# Tuning a minibinder against a four helix bundle protein

The target is a four helix bundle protein from Gemmatimonadota.

Target sequence: MTQTGLPQVTTASDLEDRLVRFGAAICRCINRLPTTRLGLHITSQLLRSATSPAANYAEARAGESQRDFTHKLKLCLKELRETLVWLKLIQELHILRDEQFHKALKEADELVALFVCSVRTLEQRAATTLHKSGIKNQESRMSKHPHRAGSTSLNASP

Starting binder sequence: MKSKADIIMEMFQEYKEEMGEDDPIGKQLKELLKYLEDNPETTEDEALRQILAKVNINLDFLSFDPKDPENKENIKYLKKIKKEIIKLLKE

Structure prediction before any mutation:
């Protein structure tokens, strides 16, 4: 996303939009692959794997639970890892070497790292909640909540 | 004059004080800040974008259970951080 120059708030940071732009960048790389048997095979695989993460993230946001969201993030990660493998193959075979391809490869690597970290964090949060629930059930009503209660600050919106 | 990184570090310190050290979202952000400290070749704007991406994912996750008191506090602080990062990236 680019700023329009108008005095209004523009945000370019929505992850779903970033994933759409990534898919588009890969599609532009695909258009430059040779029409050999190998090039057509890679095209078919990348077209699906590189465009799926945006759709999966949109589904994650439209889901009904934190568990559903985390599951869909794992699907995003799976597709991003496959995309990265195909891009690395293109690089190893020297099929594409220009700046736009290297930018797409770097973005794929960054997206994989982001989703690995985020899935781990959300799984850790789920595990922490389960431990607290399990302990409280076993100990009946004797548990104390060791976390500081959230601030009683007003619900000021950002 | 404070750098962009210093501003976000101060907001993260406030977040840590409110949510405690055991909060998994706070741990994630702490790890990122440590990584950025160890990798000074990353520009300030690149660092802000990495933080923003993680904040956005956590806000989307938290939005499914916004009534939980701990989630409400996470959401408040993460939205505050997000707003400041967006402002800083326009500079």
């Amino acid at each position: 996303m680019t700023q329009t120059g108008l005095p209004q708030v523009t945000t370019a940071s929505d992850l779903e939009d970033r994933l759409v732009r990534f898919g588009a960048a890969i599609c532009r790389c695909i258009n430059r692959l040779p029409t050999t048997r190998l090039g057509l095979h890679i095209t078919s695989q990348l077209l699906r794997s590189a465009t799926s993460p945006a759709a999966n993230y949109a589904e994650a946001r439209a889901g009904e639970s934190q568990r559903d969201f985390t599951h869909k993030l794992k699907l995003c990660l799976k597709e991003l890892r496959e995309t990265l493998v195909w891009l690395k193959l293109i690089q190893e075979l020297h099929i594409l070497r220009d700046e736009q391809f290297h930018k797409a490869l770097k973005e794929a690597d960054e997206l994989v790292a982001l989703f690995v970290c985020s899935v781990r964090t959300l799984e850790q949060r789920a595990a922490t909640t389960l431990h607290k629930s399990g302990i409280k059930n076993q100990e009946s009503r004797m548990s104390k909540h060791p976390h500081r209660a959230g601030s009683t600050s007003l619900n000021a919106s950002p | 004059m404070k750098s962009k990184a210093d501003i976000i570090m101060e907001m993260f310190q406030e977040y840590k004080e409110e949510m405690g050290e055991d909060d998994p979202i706070g741990k994630q952000l702490k790890e990122l800040l440590k990584y950025l400290e160890d990798n000074p070749e990353t520009t300030e704007d690149e660092a802000l974008r990495q933080i923003l991406a993680k904040v956005n994912i956590n806000l989307d996750f938290l939005s499914f259970d916004p009534k939980d008191p701990e989630n409400k506090e996470n959401i408040k602080y993460l939205k505050k951080i997000k707003k400041e990062i967006i402002k800083l990236l326009k500079e």

All structures and effects on binding here are a prediction model's plausible guesses, not measurements.

## Helix 3 and its surroundings

The first mutant is L32→F + K54→M. Binder L32, in helix 2, has no stable contact with the target, while K54, in helix 3, grazes target L114 and C117. The mutant's predicted bond with the target is stronger than the starting design's, and it becomes the parent sequence. M54 rests on both target residues, the pose shifts, and binder Q50 gains hydrogen bonds to target R18 and the E110 backbone. Methionine probably suits this nonpolar patch better than charged lysine, though F32, still without a stable contact, may help indirectly.

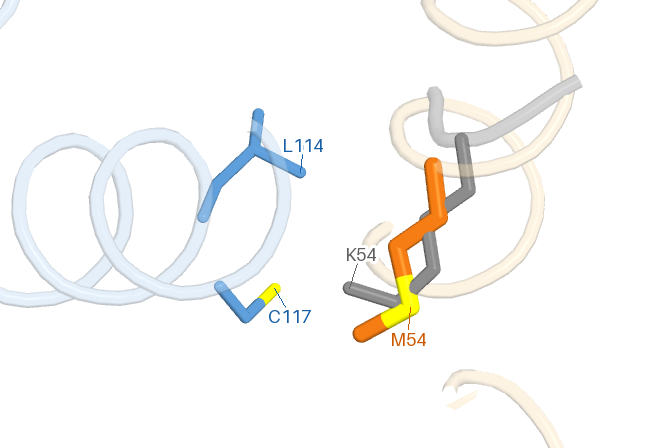
K54→M beside target L114 and C117, with the old side chain gray, the new one orange and target residues blue. In every panel, a dashed line is a polar contact in that particular model; only those that persist from model to model count as bonds in the text.

Next comes P24→D + D65→I. Binder P24, in helix 2, lies against target Q124 and R125, and loop residue D65 brushes target Q66. With these mutations, the binder is expected to grip more loosely than the parent sequence, which is kept. I65 settles against target Q66, but D24 reaches only target Q124, and binder N71 loses its hydrogen bond to target R125. Loosening around that arginine may outweigh the added loop contact.

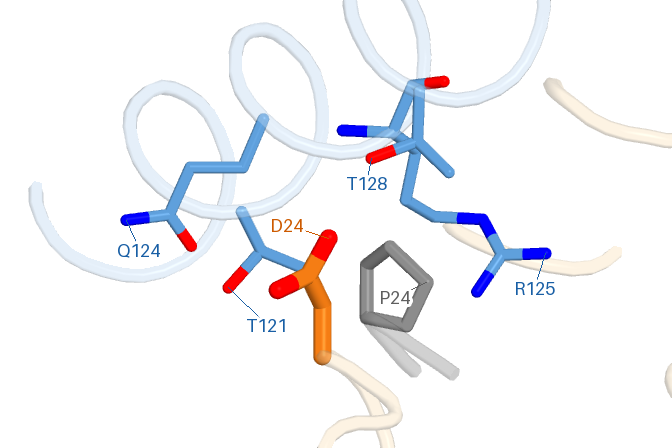
P24→D near target T121, Q124 and R125.

E46→R + A53→G alters helix 3, where E46 forms a salt bridge with target K106 while close to negatively charged target E110, and A53 touches target L114. Once both are in the sequence, predicted affinity is about unchanged, and neither is retained. R46 pairs with target E110 but sits near K106, apparently trading one attraction and repulsion for another. G53 keeps only faint contacts, at no evident net cost.

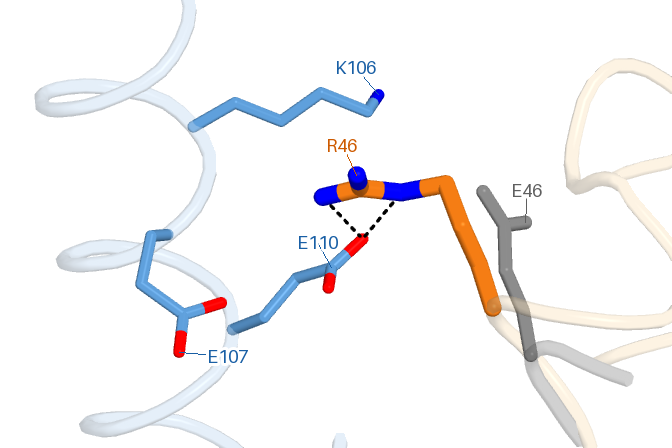
E46→R near target K106, E107 and E110.

In F61→Y + D68→F, helix 3 residue F61 starts out nestled among target Q66, F69, L122 and R125, with a backbone hydrogen bond to Q66. Binder loop residue D68 has no regular target partner. The prediction is essentially no change from the parent sequence, which stays. Y61 reproduces the contacts and F68 finds none, suggesting that the aromatic site tolerates an added hydroxyl.

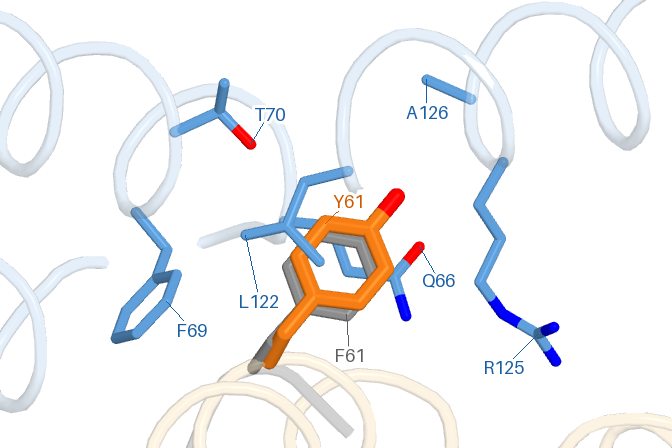
F61→Y among target Q66, F69, L122 and R125.

E46→R + Y77→N again replaces the glutamate paired with target K106, along with a helix 4 tyrosine that has no lasting target contact. The mutant's modelled binding parallels that of the parent sequence, so the pair is set aside. R46 bridges to target E110 and leans on the like-charged K106, while N77 stays uninvolved. With opposite charges side by side, this target patch plausibly accepts either sign.

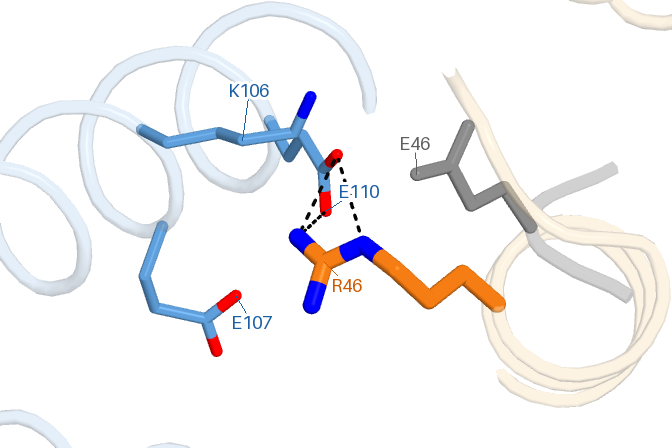
E46→R facing target K106 and E110.

## Contacts around target R18, T121 and R125

D23→N + Q50→A changes a loop aspartate that forms a salt bridge with target R125 and the helix 3 glutamine bonded to target R18 and the E110 backbone. The predicted consequence for complex formation is a loss, and the mutant is dropped. N23 has no stable contact, and alanine's side chain cannot hydrogen-bond. New packing of binder F32 and Y35 on target L114 and A113 seems insufficient compensation, though either mutation could carry the cost.

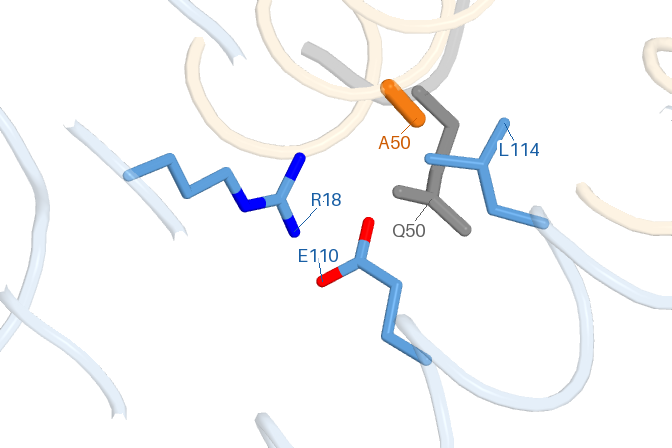
Q50→A near target R18, E110 and L114.

In Q28→L + L62→I, the original helix 2 glutamine hydrogen-bonds to target T121, and the helix 3 leucine skims target Q66 and R125. The modelled bond with the target is weaker, and the parent sequence stands. L28 still touches target T121 but cannot form that hydrogen bond. I62 presses on target R125, whose salt bridge to binder D23 disappears. Nonpolar contact may be a poor substitute for these polar links.

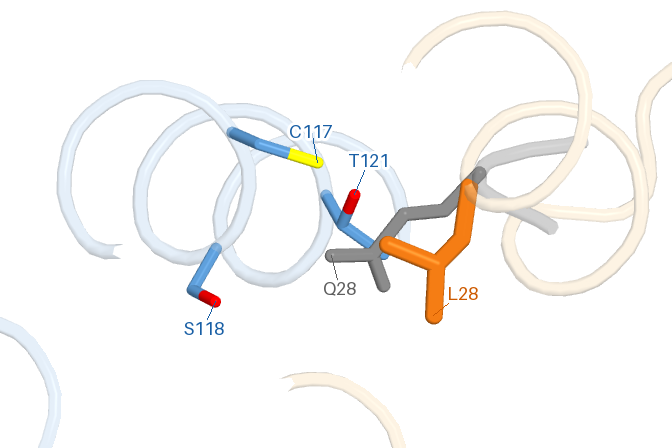
Q28→L beside target C117, S118 and T121.

E46→R + F61→Y replaces both the glutamate bridged to target K106 and the phenylalanine lying against target F69 and L122. The binder is expected to grip about as tightly as the parent sequence, which remains. R46 again pairs with target E110 and Y61 keeps the ring's contacts, although binder M54 eases off target L114. Both substitutions again look tolerated.

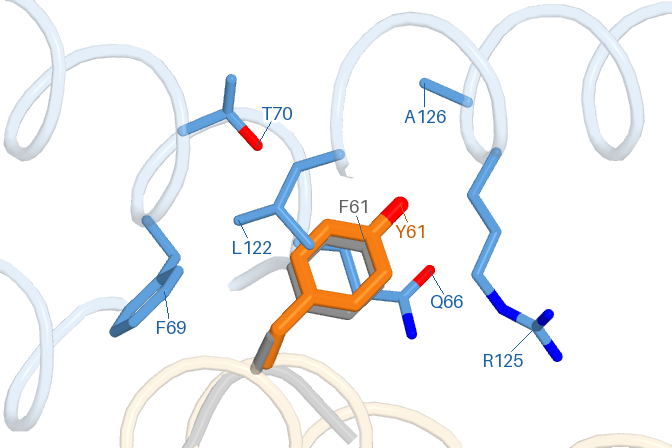
F61→Y next to target Q66, F69, L122 and R125.

L62→E + K90→R revisits the leucine lightly touching target Q66 and R125, and changes a helix 4 lysine outside the interface. Predicted affinity is lower than the parent sequence's, so neither carries forward. E62 forms a salt bridge with target R125, but binder D23 loses its own, and binder M54 slips off target L114. R90 remains unengaged. The two acids may compete for one arginine, so a new salt bridge need not be a net addition.

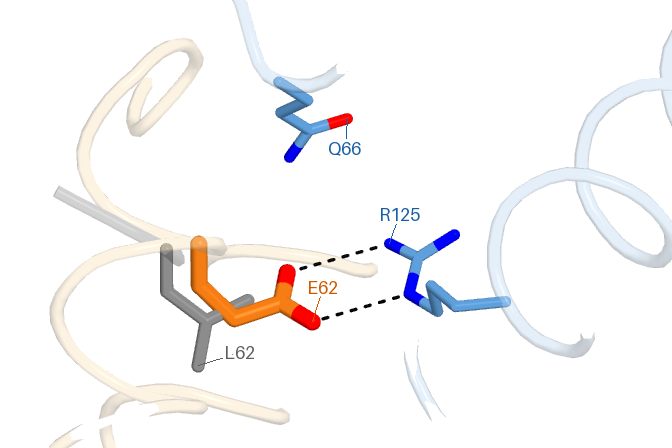
L62→E near target Q66 and R125.

## The target's N-terminal stretch and the interface rim

In M19→A + N56→K, helix 1 residue M19 has no regular target partner, while N56, in helix 3, rests on target A12. The computed result is a regression from the parent sequence, which is kept. A19 is equally uninvolved, and K56 only skims target D14 and Y57. The longer lysine may fit poorly, or shrinking M19 may disturb the binder's own packing.

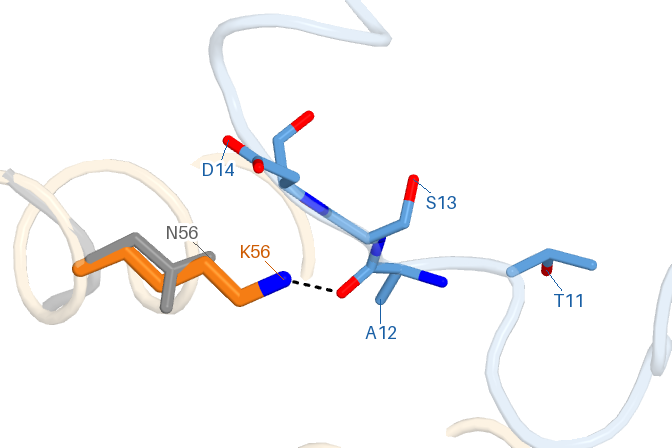
N56→K beside target T11, A12, S13 and D14.

E46→Q + N58→Q changes the partner of target K106 and a helix 3 asparagine that grazes target T121 and L122. In modelled binding, this mutant underperforms the parent sequence and is discarded. Q46 merely brushes target K106, and Q58 still makes only faint contacts. Unlike arginine, neutral glutamine at 46 offers no replacement salt bridge, a likely cost, though Q58 could contribute.

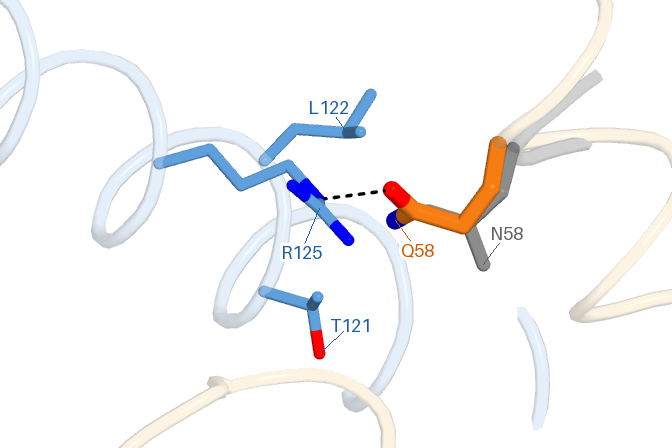
N58→Q near target T121, L122 and R125.

D68→N + K82→D alters a loop aspartate with no stable target contact and a helix 4 lysine hydrogen-bonded to the backbone of target T10. The predicted effect on complex formation is a gain, and this mutant becomes the parent sequence. N68 has no partner and D82 just grazes target T10, but binder N56 gains a hydrogen bond to the backbone of target L15. A local rearrangement may help; the mutated residues' own contacts do not explain the result.

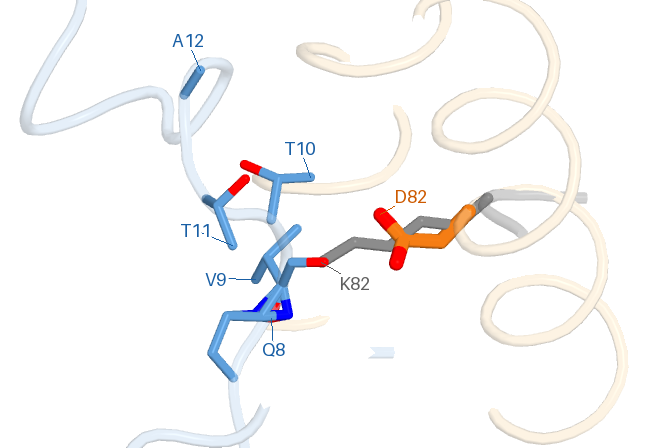
K82→D near target V9, T10 and T11.

## The face formed by helices 2 and 3

Next is Q28→D + F61→Y. Binder Q28 now touches target C117 and hydrogen-bonds to target S118 and T121, while F61 sits against target Q66, F69 and L122. The predicted bond with the target is far weaker, and the parent sequence stays. D28 keeps the T121 bond and bridges to target R120 but gives up C117 and S118. Y61 adds contact with target R125, which loses its bond to binder N71. Since tyrosine is tolerated in earlier mutants, the short, charged aspartate is the likelier cause.

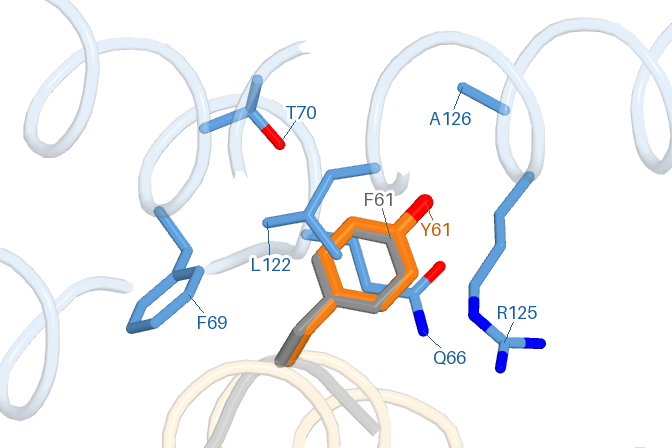
F61→Y beside target Q66, F69, L122 and R125.

Q50→V + I57→Q replaces the glutamine bonded to target R18 and E110, and a helix 3 isoleucine surrounded by target L15, Y57, F69, L114 and S118. The binder is expected to grip far more loosely than the parent sequence, and both mutations are dropped. V50 loses both hydrogen bonds. Q57 bonds to target S118 but no longer packs against F69 or L114. A polar amide in this largely hydrophobic pocket probably compounds the loss at 50.

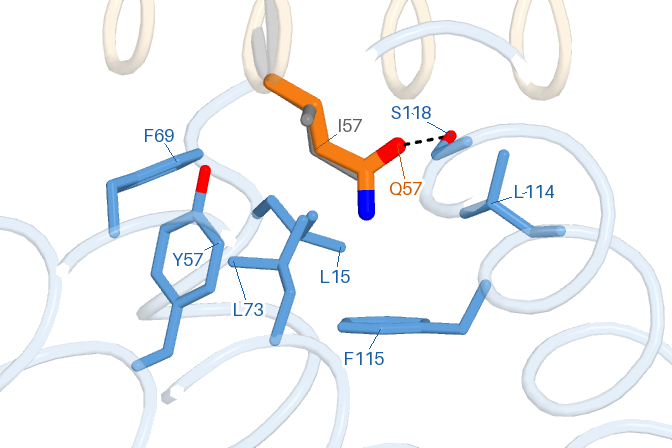
I57→Q among target L15, Y57, F69, L114 and S118.

P24→L + E46→R returns to the proline on target Q124 and R125 and the glutamate paired with target K106. Computed affinity is lower, so the parent sequence stands. L24 keeps proline's contacts, R46 bridges to target E107 and E110 while nearing the like-charged R18, and binder Q28 loses its bond to target T121. Both mutants lacking P24 fare worse, hinting that proline's rigidity helps position helix 2.

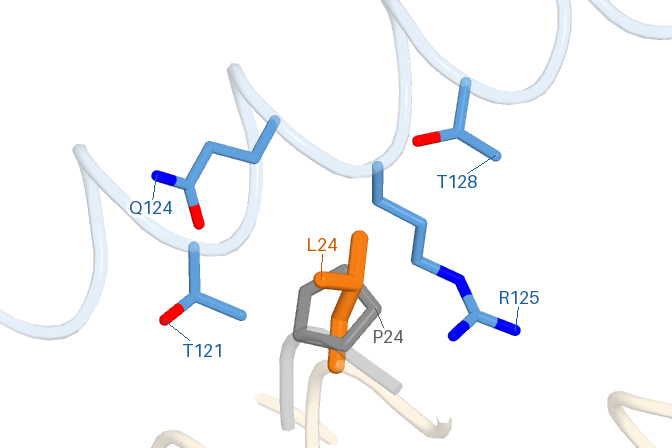
P24→L near target T121, Q124 and R125.

In E31→Y + F64→V, helix 2 residue E31 starts with a salt bridge to target R120, and F64, in helix 3, spreads across target G63, E64, S65, Q66 and F69. The prediction is a step down from the parent sequence, which is retained. Y31 finds no lasting partner, and V64 reaches only target S65 and Q66. Valine is probably too small to cover this loop, and the missing salt bridge may add to the cost.

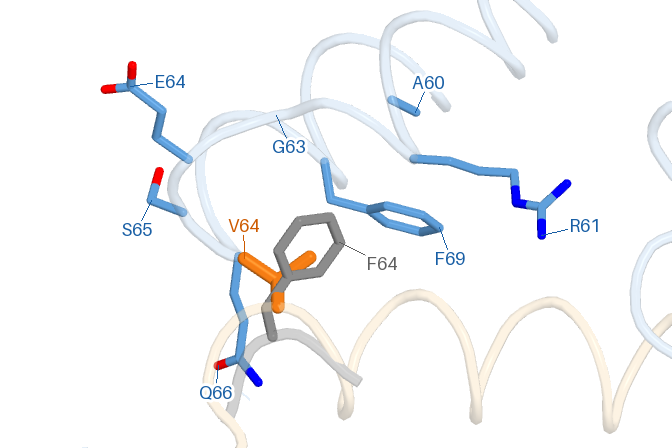
F64→V against target G63, E64, S65, Q66 and F69.

Q28→N + F61→Y again changes the glutamine bonded to target S118 and T121 and the ring on target Q66, F69 and L122. The mutant's modelled binding outperforms that of the parent sequence, which it replaces. N28 hydrogen-bonds to target T121 and Q124, and Y61 preserves the ring's contacts. Binder I25 gains packing on target T121, and binder F32 on target A113 and L114, although binder N56 loses its bond to target L15. This mutant differs from Q28→D + F61→Y only at 28, isolating a predicted preference there for the neutral amide over the acid.

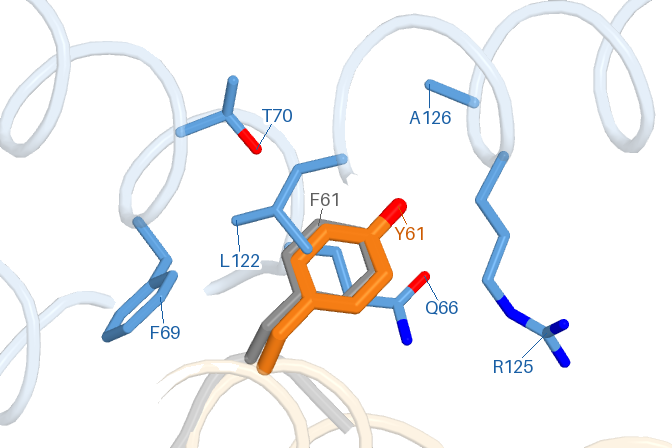
F61→Y facing target Q66, F69, L122 and R125.

Y35→T + Q50→E changes a helix 2 tyrosine resting on target A113 and the glutamine bonded to target R18 and the E110 backbone. The pair makes little predicted difference to complex formation, and the parent sequence is kept. T35 loses contact, while E50 forms a salt bridge with target R18 but sits near the like-charged E110. Attraction and repulsion may roughly cancel.

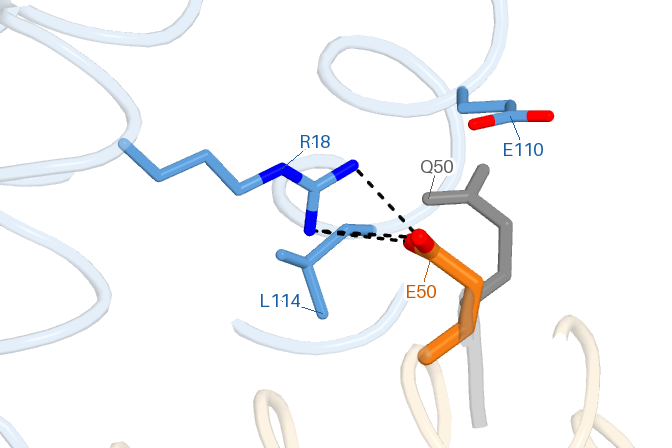
Q50→E near target R18, E110 and L114.

## What this target wants from a binder

The best design carries Q28→N + L32→F + K54→M + F61→Y + D68→N + K82→D, and its predicted binding is far better than the starting design's, with a confidently modelled interface.

Final binder sequence: MKSKADIIMEMFQEYKEEMGEDDPIGKNLKEFLKYLEDNPETTEDEALRQILAMVNINLDYLSFDPKNPENKENIKYLKKIDKEIIKLLKE

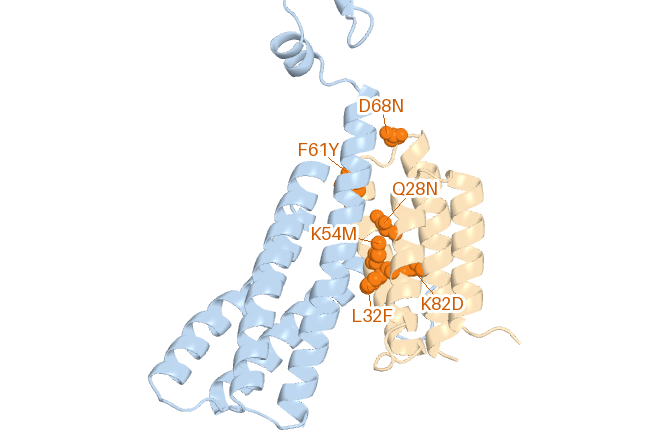
The whole final complex, with the target pale blue, the binder pale orange and side chains that differ from the start as orange spheres.

The predictions favor a nonpolar center on binder helix 3: methionine at 54 against target L114 and C117, isoleucine at 57 in the hydrophobic pocket, phenylalanine or tyrosine at 61, and a broad ring at 64 over the target loop. Binder F32 extends this surface from helix 2.

Around that center, they favor a neutral amide at 28 beside target T121, a hydrogen-bonding or acidic residue at 50 for target R18, and a charged residue at 46. Binder D23, P24 and N71 are best left gathered around target R125.

Because the mutations come in pairs, most single-position lessons are inferences. With that caution, the predictions argue against a polar residue at 57, a small one at 64, aspartate or leucine at 28, a small nonpolar residue at 50, and changes at 62 that displace binder D23 from target R125.